Researcher: This antibody Fv covers a surface of strands and neighbouring helices on an RNA-binding protein from Candidatus Woesebacteria.

The target sequence is: MKKLLEFLVKGILGSDNFKIAEESENGQGHFIISVPKEMVGLIIGKEGKTIKTIRNLLRVKATLEKVGVSVSVQEES

The starting design is: VH: QVQLVQSGAEVKKPGASVKVSCKASGYTFTKHFINWVRQAPGQGLEWMGLINANDGSANYAQKLQGRVTMTTDTSTSTAYMELRSLRSDDTAVYYCARLDYRHGKAYWGQGTLVTVSS VL: DIQMTQSPSSLSASVGDRVTITCKASQNVDLELGWYQQKPGKAPKRLIYSAPNLVSGVPSRFSGSGSGTEFTLTISNLQPEDFATYYCQQLLLTPYTFGQGTKLEIK

Predicted structure:
């Protein structure tokens, strides 16, 4: 799951300038994407469309693996 | 059973620091974030920040940046929040909380009252 | 920061009523919104997560709806134990801000 998210985020940003933290137990996962302030808009997207697409793709994999997933974003300080 | 137990109430003078502890039990401490939330008397909830118990990395609300430090001690399953350069408007009940989106349930400590007065 | 604005700030209702509390986000938060109940002297209790999902053990008279920037919490068949203050919280982008609260008083 984390590797898929890293792949998607790298593709959207065009760089490795991000971090992904995971809160998970027993196949249940919450991921926090840390990006520089100027890149938050790229990850969220207009009207939240980009982050929604990321979440939908993760849910497909989560359904196939019978696990849960959720995603949030934080601004790198 | 998940439980978060916080340290006791504190009275501080302006300019001092306070460090509130939050001892976790009933789950794998290093697999979850600990959030800190405060509530001034008669006011709403204010998110202060979170810490990843796995690697110790933290994210703070910008208004508190420079005055707050969040840490963990994985050997005791305890999270800490330290607030420095206290002001009277830092008087609040301070909560630690564990959020679990998959199960939806949130777990809160009992709260710690910090009173800042001259 | 994403600002969360609740309405109304307070309301009074009778046992058996249906009440609705709204929460508006200053930016799109998709479905990443939770609802909390807080009684005096107690820590908050989460009722709703990821917008419409009811936390296990919360009575089915509580329901959440909405996405994006506008969300509602509905309490049907209001009970005496529902007297409390209610908060929304967005969990999409740090800081994970709360609404200012809605105090529900039972007549």
């Amino acid at each position: 799951m984390k590797k898929l998210l890293e792949f998607l985020v790298k593709g959207i940003l065009g760089s490795d300038n991000f971090k992904i933290a995971e809160e998970s137990e027993n196949g249940q996962g919450h991921f926090i994407i840390s990006v520089p302030k100027e890149m938050v808009g790229l990850i969220i997207g207009k009207e939240g469309k980009t982050i929604k697409t990321i979440r939908n793709l993760l849910r497909v994999k989560a359904t196939l693996e019978k696990v849960g997933v959720s995603v949030s974003v934080q601004e790198e300080s | 059973q998940v439980q978060l137990v916080q340290s006791g109430a504190e009275v501080k003078k302006p300019g001092a620091s306070v460090k509130v502890s939050c001892k976790a039990s009933g789950y794998t401490f290093t697999k979850h974030f600990i959030n800190w939330v405060r509530q001034a008397p008669g006011q709403g909830l204010e998110w202060m920040g979170l810490i990843n118990a796995n690697d110790g990395s933290a994210n703070y609300a910008q208004k508190l940046q420079g005055r707050v430090t969040m840490t963990t001690d994985t050997s005791t399953s305890t999270a800490y929040m330290e607030l420095r350069s206290l002001r009277s408007d830092d008087t609040a009940v301070y909560y630690c909380a564990r959020l679990d989106y998959r199960h939806g349930k949130a777990y809160w400590g009992q709260g710690t009252l910090v009173t800042v007065s001259s | 920061d994403i600002q969360m604005t609740q309405s109304p700030s307070s309301l009074s209702a009778s046992v058996g009523d249906r009440v609705t509390i709204t929460c508006k986000a200053s930016q799109n938060v998709d479905l990443e919104l939770g609802w909390y109940q807080q009684k005096p002297g107690k820590a908050p209790k989460r009722l709703i997560y990821s917008a419409p999902n009811l936390v296990s053990g919360v009575p089915s008279r509580f329901s959440g709806s909405g996405s994006g920037t506008e969300f509602t919490l509905t309490i049907s068949n209001l009970q005496p134990e529902d007297f409390a203050t209610y908060y929304c919280q967005q969990l999409l982008l740090t800081p994970y801000t709360f609404g200012q609260g809605t105090k529900l008083e039972i007549k």

Modeller: H: and L: mark the binder's heavy and light chains, each numbered sequentially; unprefixed residues are the target's. The structures and the effect of every change are computed predictions, not measurements.

Researcher: Evaluate H:Tyr101Gln with L:Asp30Arg: better binder, worse, or equivalent?

Modeller: A worse binder is predicted, with no reliable pose. H:Tyr101 originally rests on His30 and Ser70, while L:Asp30 touches Lys52 and forms a salt bridge with Arg55. Arginine could be repelled there, but neither change is isolated.

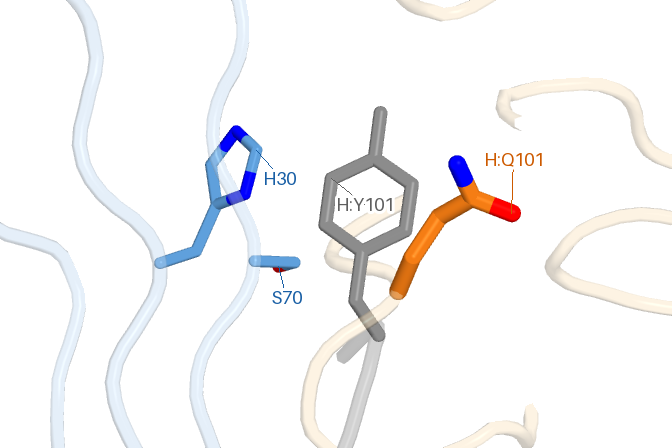
H:Tyr101Gln overlaid on the earlier pose near His30 and Ser70, with the old side chain gray, the new orange and target residues blue. In every panel, a dashed line is a polar contact in that particular model; the text follows the consensus of the predictions, so the two can differ.

Researcher: Does binding get worse or better with H:Phe33Asn?

Modeller: Worse, the prediction says, and the pose is uncertain. This CDR-H1 ring lies against Ala21, Glu23 and Ile32, a strand surface that small, polar asparagine probably covers poorly.

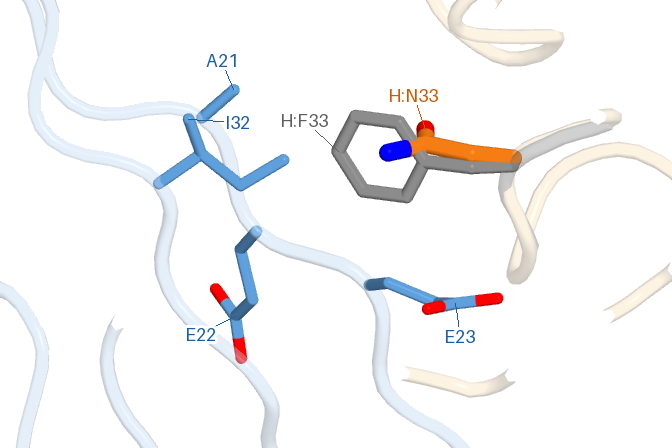
H:Phe33Asn overlaid on the earlier pose near Ala21, Glu23 and Ile32.

Researcher: What's the effect of H:Asn59Pro with L:Asn28Arg?

Modeller: Negative, as modelled, without a dependable pose. The original asparagines hydrogen-bond to the backbones of Glu75 and Glu47 respectively. Proline cannot donate such a bond, though either change could be responsible.

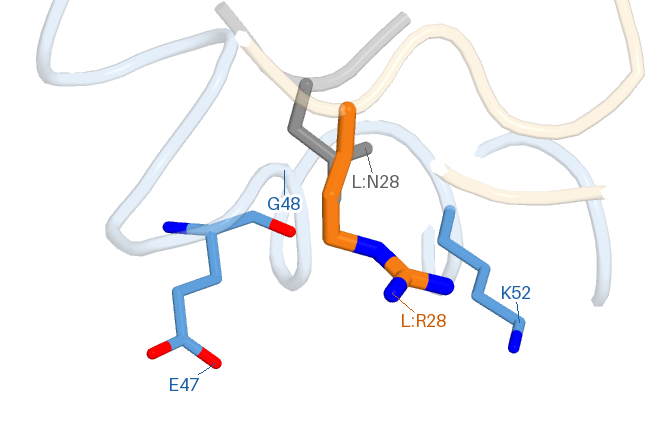
L:Asn28Arg near Glu47, Gly48 and Lys52.

Researcher: What's the likely effect of H:Thr28Tyr?

Modeller: No real change is predicted. Neither side chain touches the target consistently here, although H:Arg98 gains a salt bridge with Glu25. The starting sequence remains the working design.

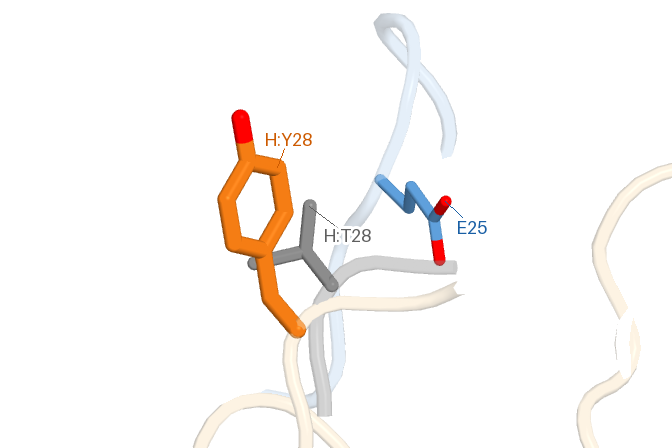
H:Thr28Tyr near Glu25.

Researcher: How does L:Glu32Asp affect the bound state?

Modeller: It is predicted to stabilise it, and this becomes the working design. Both acids in this CDR-L1 position pair with Arg55 on a target helix. The shorter one may hold that bridge with less flexibility to lose.

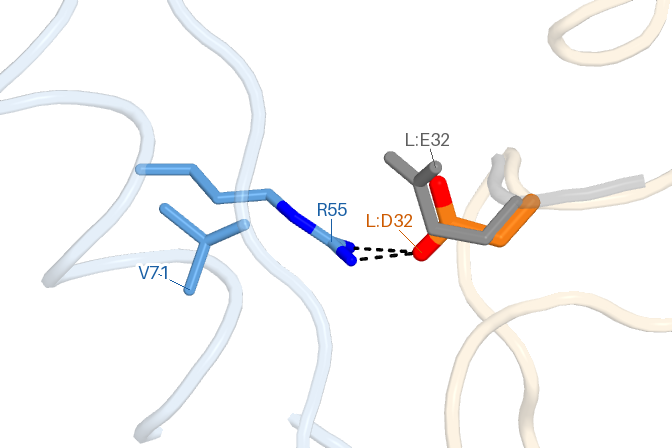
L:Glu32Asp near Arg55 and Val71.

Researcher: Is L:Leu92Tyr a better, worse or equivalent binder?

Modeller: Far worse in the prediction, with no trustworthy pose. This CDR-L3 leucine nestles against Ile44 and Ile51 while its backbone bonds to Val73. A bulky phenol may not fit that hydrophobic spot.

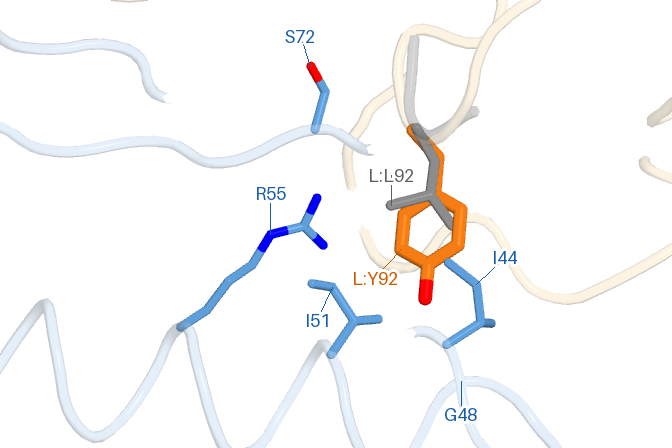
L:Leu92Tyr overlaid on the earlier pose near Ile44, Ile51 and Arg55.

Researcher: Does binding improve or worsen with H:Tyr101His plus H:Arg102Leu?

Modeller: It is expected to improve, so both enter the working design. In CDR-H3, histidine keeps tyrosine's contact with His30 and adds a hydrogen bond. Leucine gives up arginine's bond to the Gln28 backbone but extends its packing from Gln28 and Gly29 to Gly68, Val69 and Ser70. Either could supply the gain.

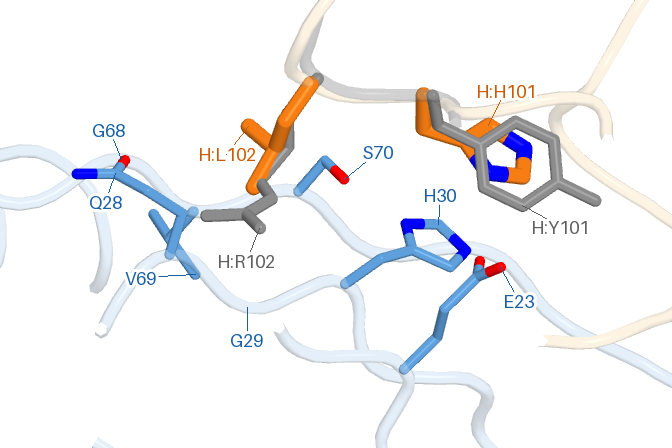
H:Tyr101His and H:Arg102Leu near Gln28, His30, Val69 and Ser70.

Researcher: What does L:Asp32Glu do?

Modeller: Negative, by prediction. The Arg55 bridge survives, with added packing, but hydrogen bonds from H:His101 to His30 and L:Tyr96 to Ser72 disappear. The longer acid may shift the binder, so aspartate stays.

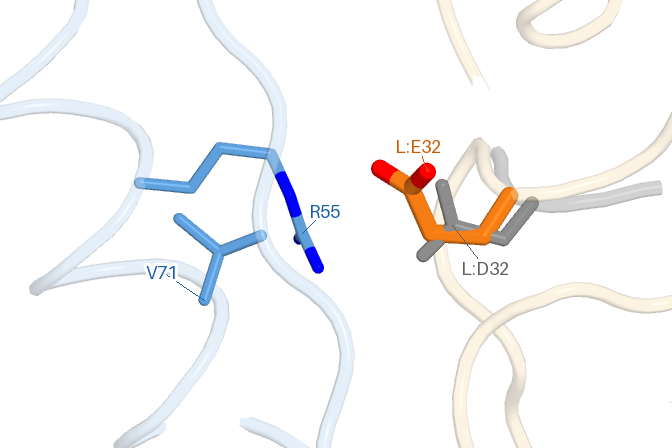
L:Asp32Glu near Arg55 and Val71.

Researcher: What should we expect from L:Leu93Ala?

Modeller: A predicted loss in binding. Leucine touches both Val40 and Val73, whereas alanine reaches only Val73, probably leaving hydrophobic surface uncovered.

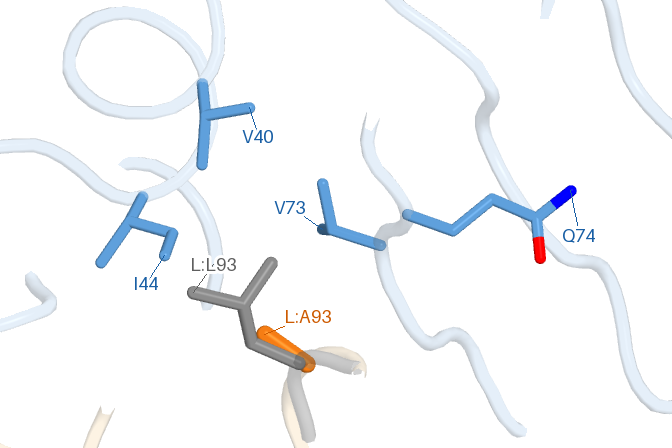
L:Leu93Ala near Val40 and Val73.

Researcher: How would you characterise the impact of L:Thr94His?

Modeller: The modelled bound state is about as stable, so threonine stays. Histidine preserves the backbone bond to Val73, adding contact with Ile32 and a hydrogen bond to Gln74. H:His32 loses its bond to Glu23, perhaps offsetting that.

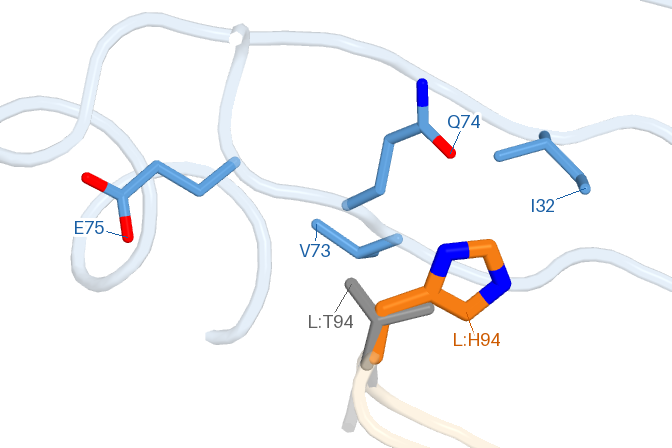
L:Thr94His near Ile32, Val73 and Gln74.

Researcher: Evaluate H:Phe33Asn in the current working design.

Modeller: A far worse binder is predicted, with no convincing pose. Here phenylalanine packs against Glu23 and Ile32, and the accumulated changes apparently cannot compensate for its removal.

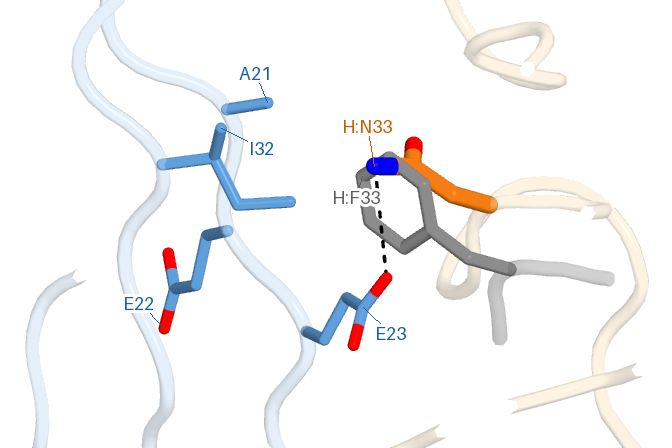
H:Phe33Asn near Glu23 and Ile32.

Researcher: Is binding better or worse with H:Phe33Arg?

Modeller: Much worse, as computed. Arginine keeps the Glu23 backbone bond and Ile32 contact, and adds a Glu23 salt bridge and a Gln74 hydrogen bond. However, H:His32 loses hold of Glu23. Polar gains seem a poor substitute for the ring's flat packing.

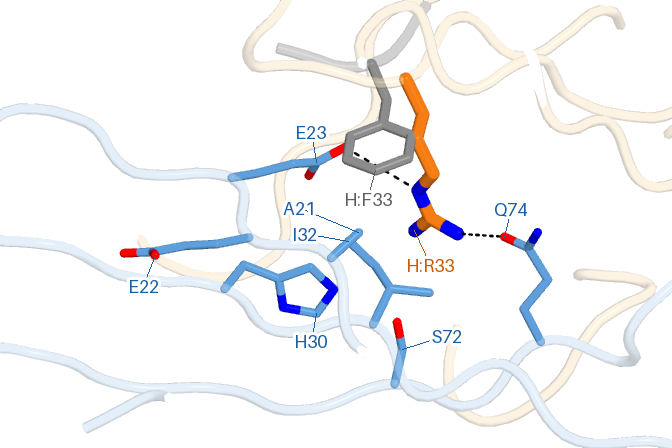
H:Phe33Arg near Glu23, Ile32 and Gln74.

Researcher: Briefly, what's the effect of L:Leu92Asn?

Modeller: Strongly negative in the prediction, with the pose unresolved. Asparagine is near leucine's size, so its polarity probably makes it a poor neighbour for Ile44 and Ile51.

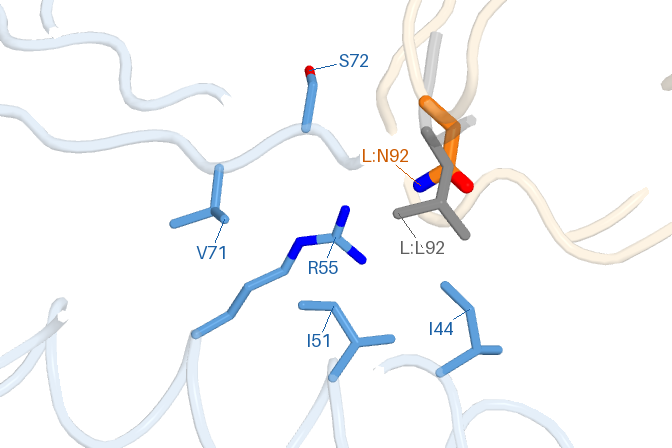
L:Leu92Asn near Ile44 and Ile51.

Researcher: What's the likely effect of L:Leu92Phe?

Modeller: A large predicted loss. Phenylalanine retains leucine's contacts and also touches Arg55, while L:Asn28 stops packing against Glu47. That hardly explains the size of the drop, but alongside tyrosine and asparagine it suggests both shape and hydrophobicity matter.

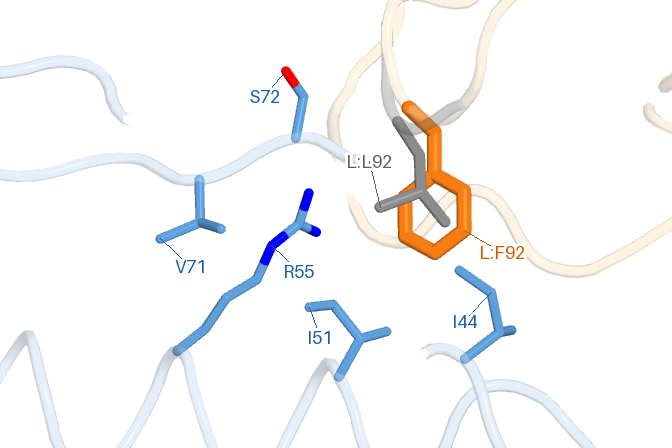
L:Leu92Phe near Ile44, Ile51 and Arg55.

Researcher: What does H:Asp100Thr do to the bound state?

Modeller: It is essentially unaltered in the model, so aspartate stays. Threonine replaces a like-charge encounter with Glu23 by a hydrogen bond, and its backbone bonds to His30. But H:His101 loses contact with His30, which may cancel the benefit.

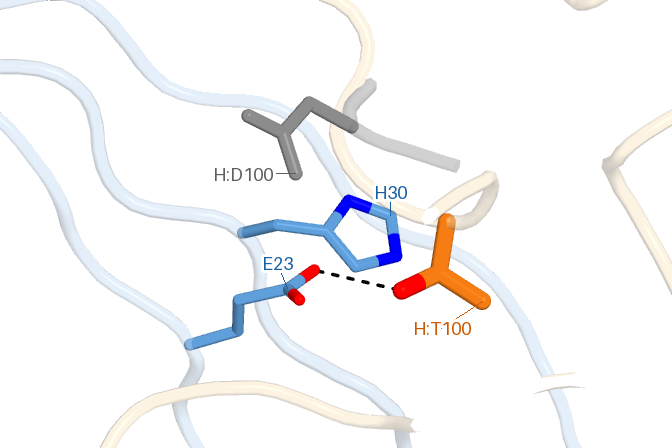
H:Asp100Thr near Glu23 and His30, with the old binder overlaid on the new pose.

Researcher: Evaluate L:Leu91Gly: better, worse or equivalent?

Modeller: A better binder is predicted, and it becomes the working design. Both residues only graze Ser72. Elsewhere, H:Lys31 gains a backbone bond to Ser24 and packs against Glu25, while H:His32 releases Glu23. Removing the side chain may let the loops settle differently.

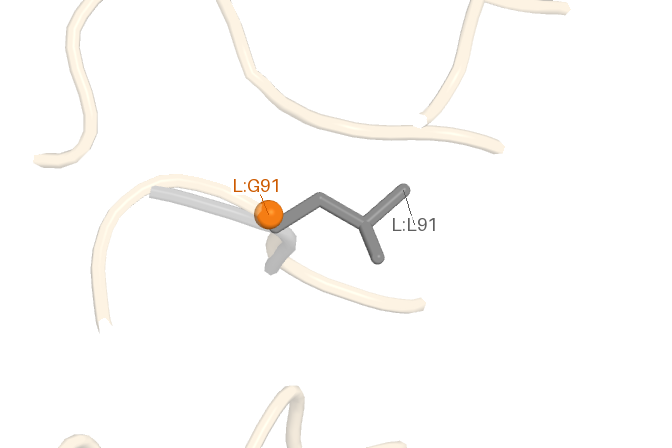
L:Leu91Gly, with no target residue near enough to draw.

Researcher: Does binding get worse or better with H:Asn52Ile?

Modeller: Neither, the prediction suggests, so asparagine stays. In CDR-H2, isoleucine turns a glancing contact with Ala21 into packing. Around Glu25, H:Arg98 gains a salt bridge while H:Thr28 and H:Lys31 lose contact, perhaps an even trade.

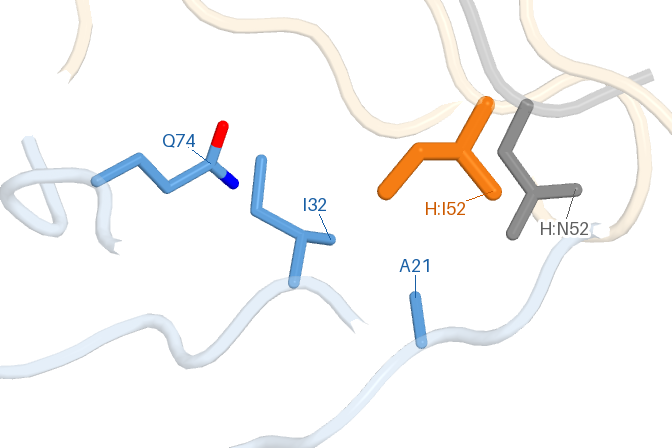
H:Asn52Ile near Ala21, Ile32 and Gln74.

Researcher: What's the effect of L:Leu31Asp?

Modeller: Positive, with a large predicted gain, so it is kept. Leucine makes no lasting target contact, whereas aspartate forms salt bridges with Arg55 and Arg59. With L:Asp30 and L:Asp32, it creates an acidic stretch that plausibly complements this basic helix.

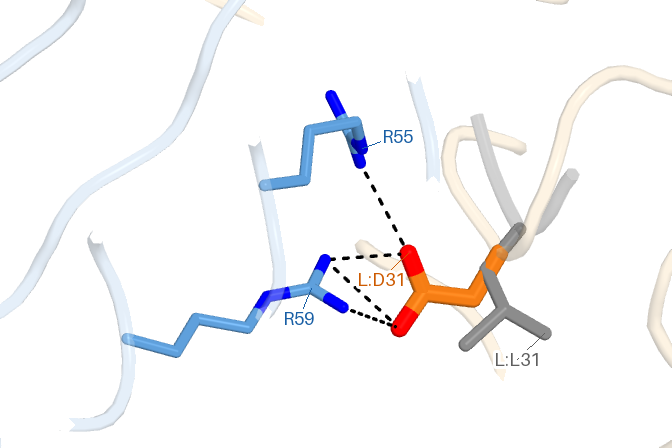
L:Leu31Asp near Arg55 and Arg59.

Researcher: Which design is best overall?

Modeller: That last one, combining H:Tyr101His, H:Arg102Leu, L:Leu31Asp, L:Glu32Asp and L:Leu91Gly. It is predicted to bind far better than the start, with a confidently modelled interface.

Its sequence is: VH: QVQLVQSGAEVKKPGASVKVSCKASGYTFTKHFINWVRQAPGQGLEWMGLINANDGSANYAQKLQGRVTMTTDTSTSTAYMELRSLRSDDTAVYYCARLDHLHGKAYWGQGTLVTVSS VL: DIQMTQSPSSLSASVGDRVTITCKASQNVDDDLGWYQQKPGKAPKRLIYSAPNLVSGVPSRFSGSGSGTEFTLTISNLQPEDFATYYCQQGLLTPYTFGQGTKLEIK

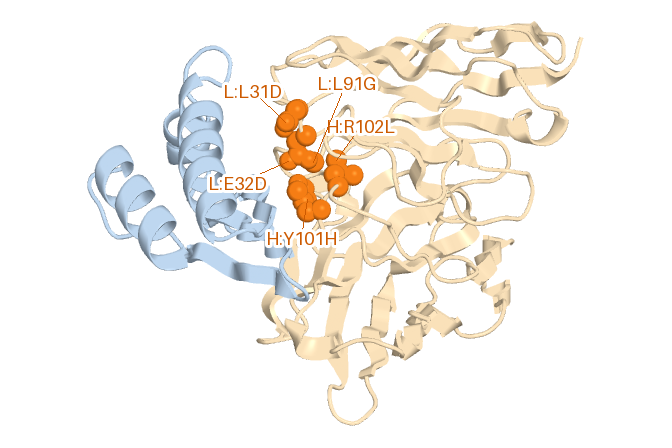
The final complex, with the target pale blue, the binder pale orange and changed side chains as orange spheres.

Researcher: What does this target want from a binder?

Modeller: The predictions favour aspartates at L:30 to L:32 facing Arg55 and Arg59, with aspartate preferred over glutamate at L:32. They favour leucines at L:92 and L:93 against Ile51, Val40 and Val73, beside CDR-L3's backbone bonds to Val73, and phenylalanine at H:33 over Glu23 and Ile32. Glycine at L:91 helps, as does the pairing of H:His101 and H:Leu102, though their separate contributions are unknown.

They argue against aromatic rings or asparagine at L:92, shortening L:93, and polar or charged replacements at H:33. Extra contacts alone, as at L:94, H:52 and H:100, bring no predicted gain when others are lost elsewhere.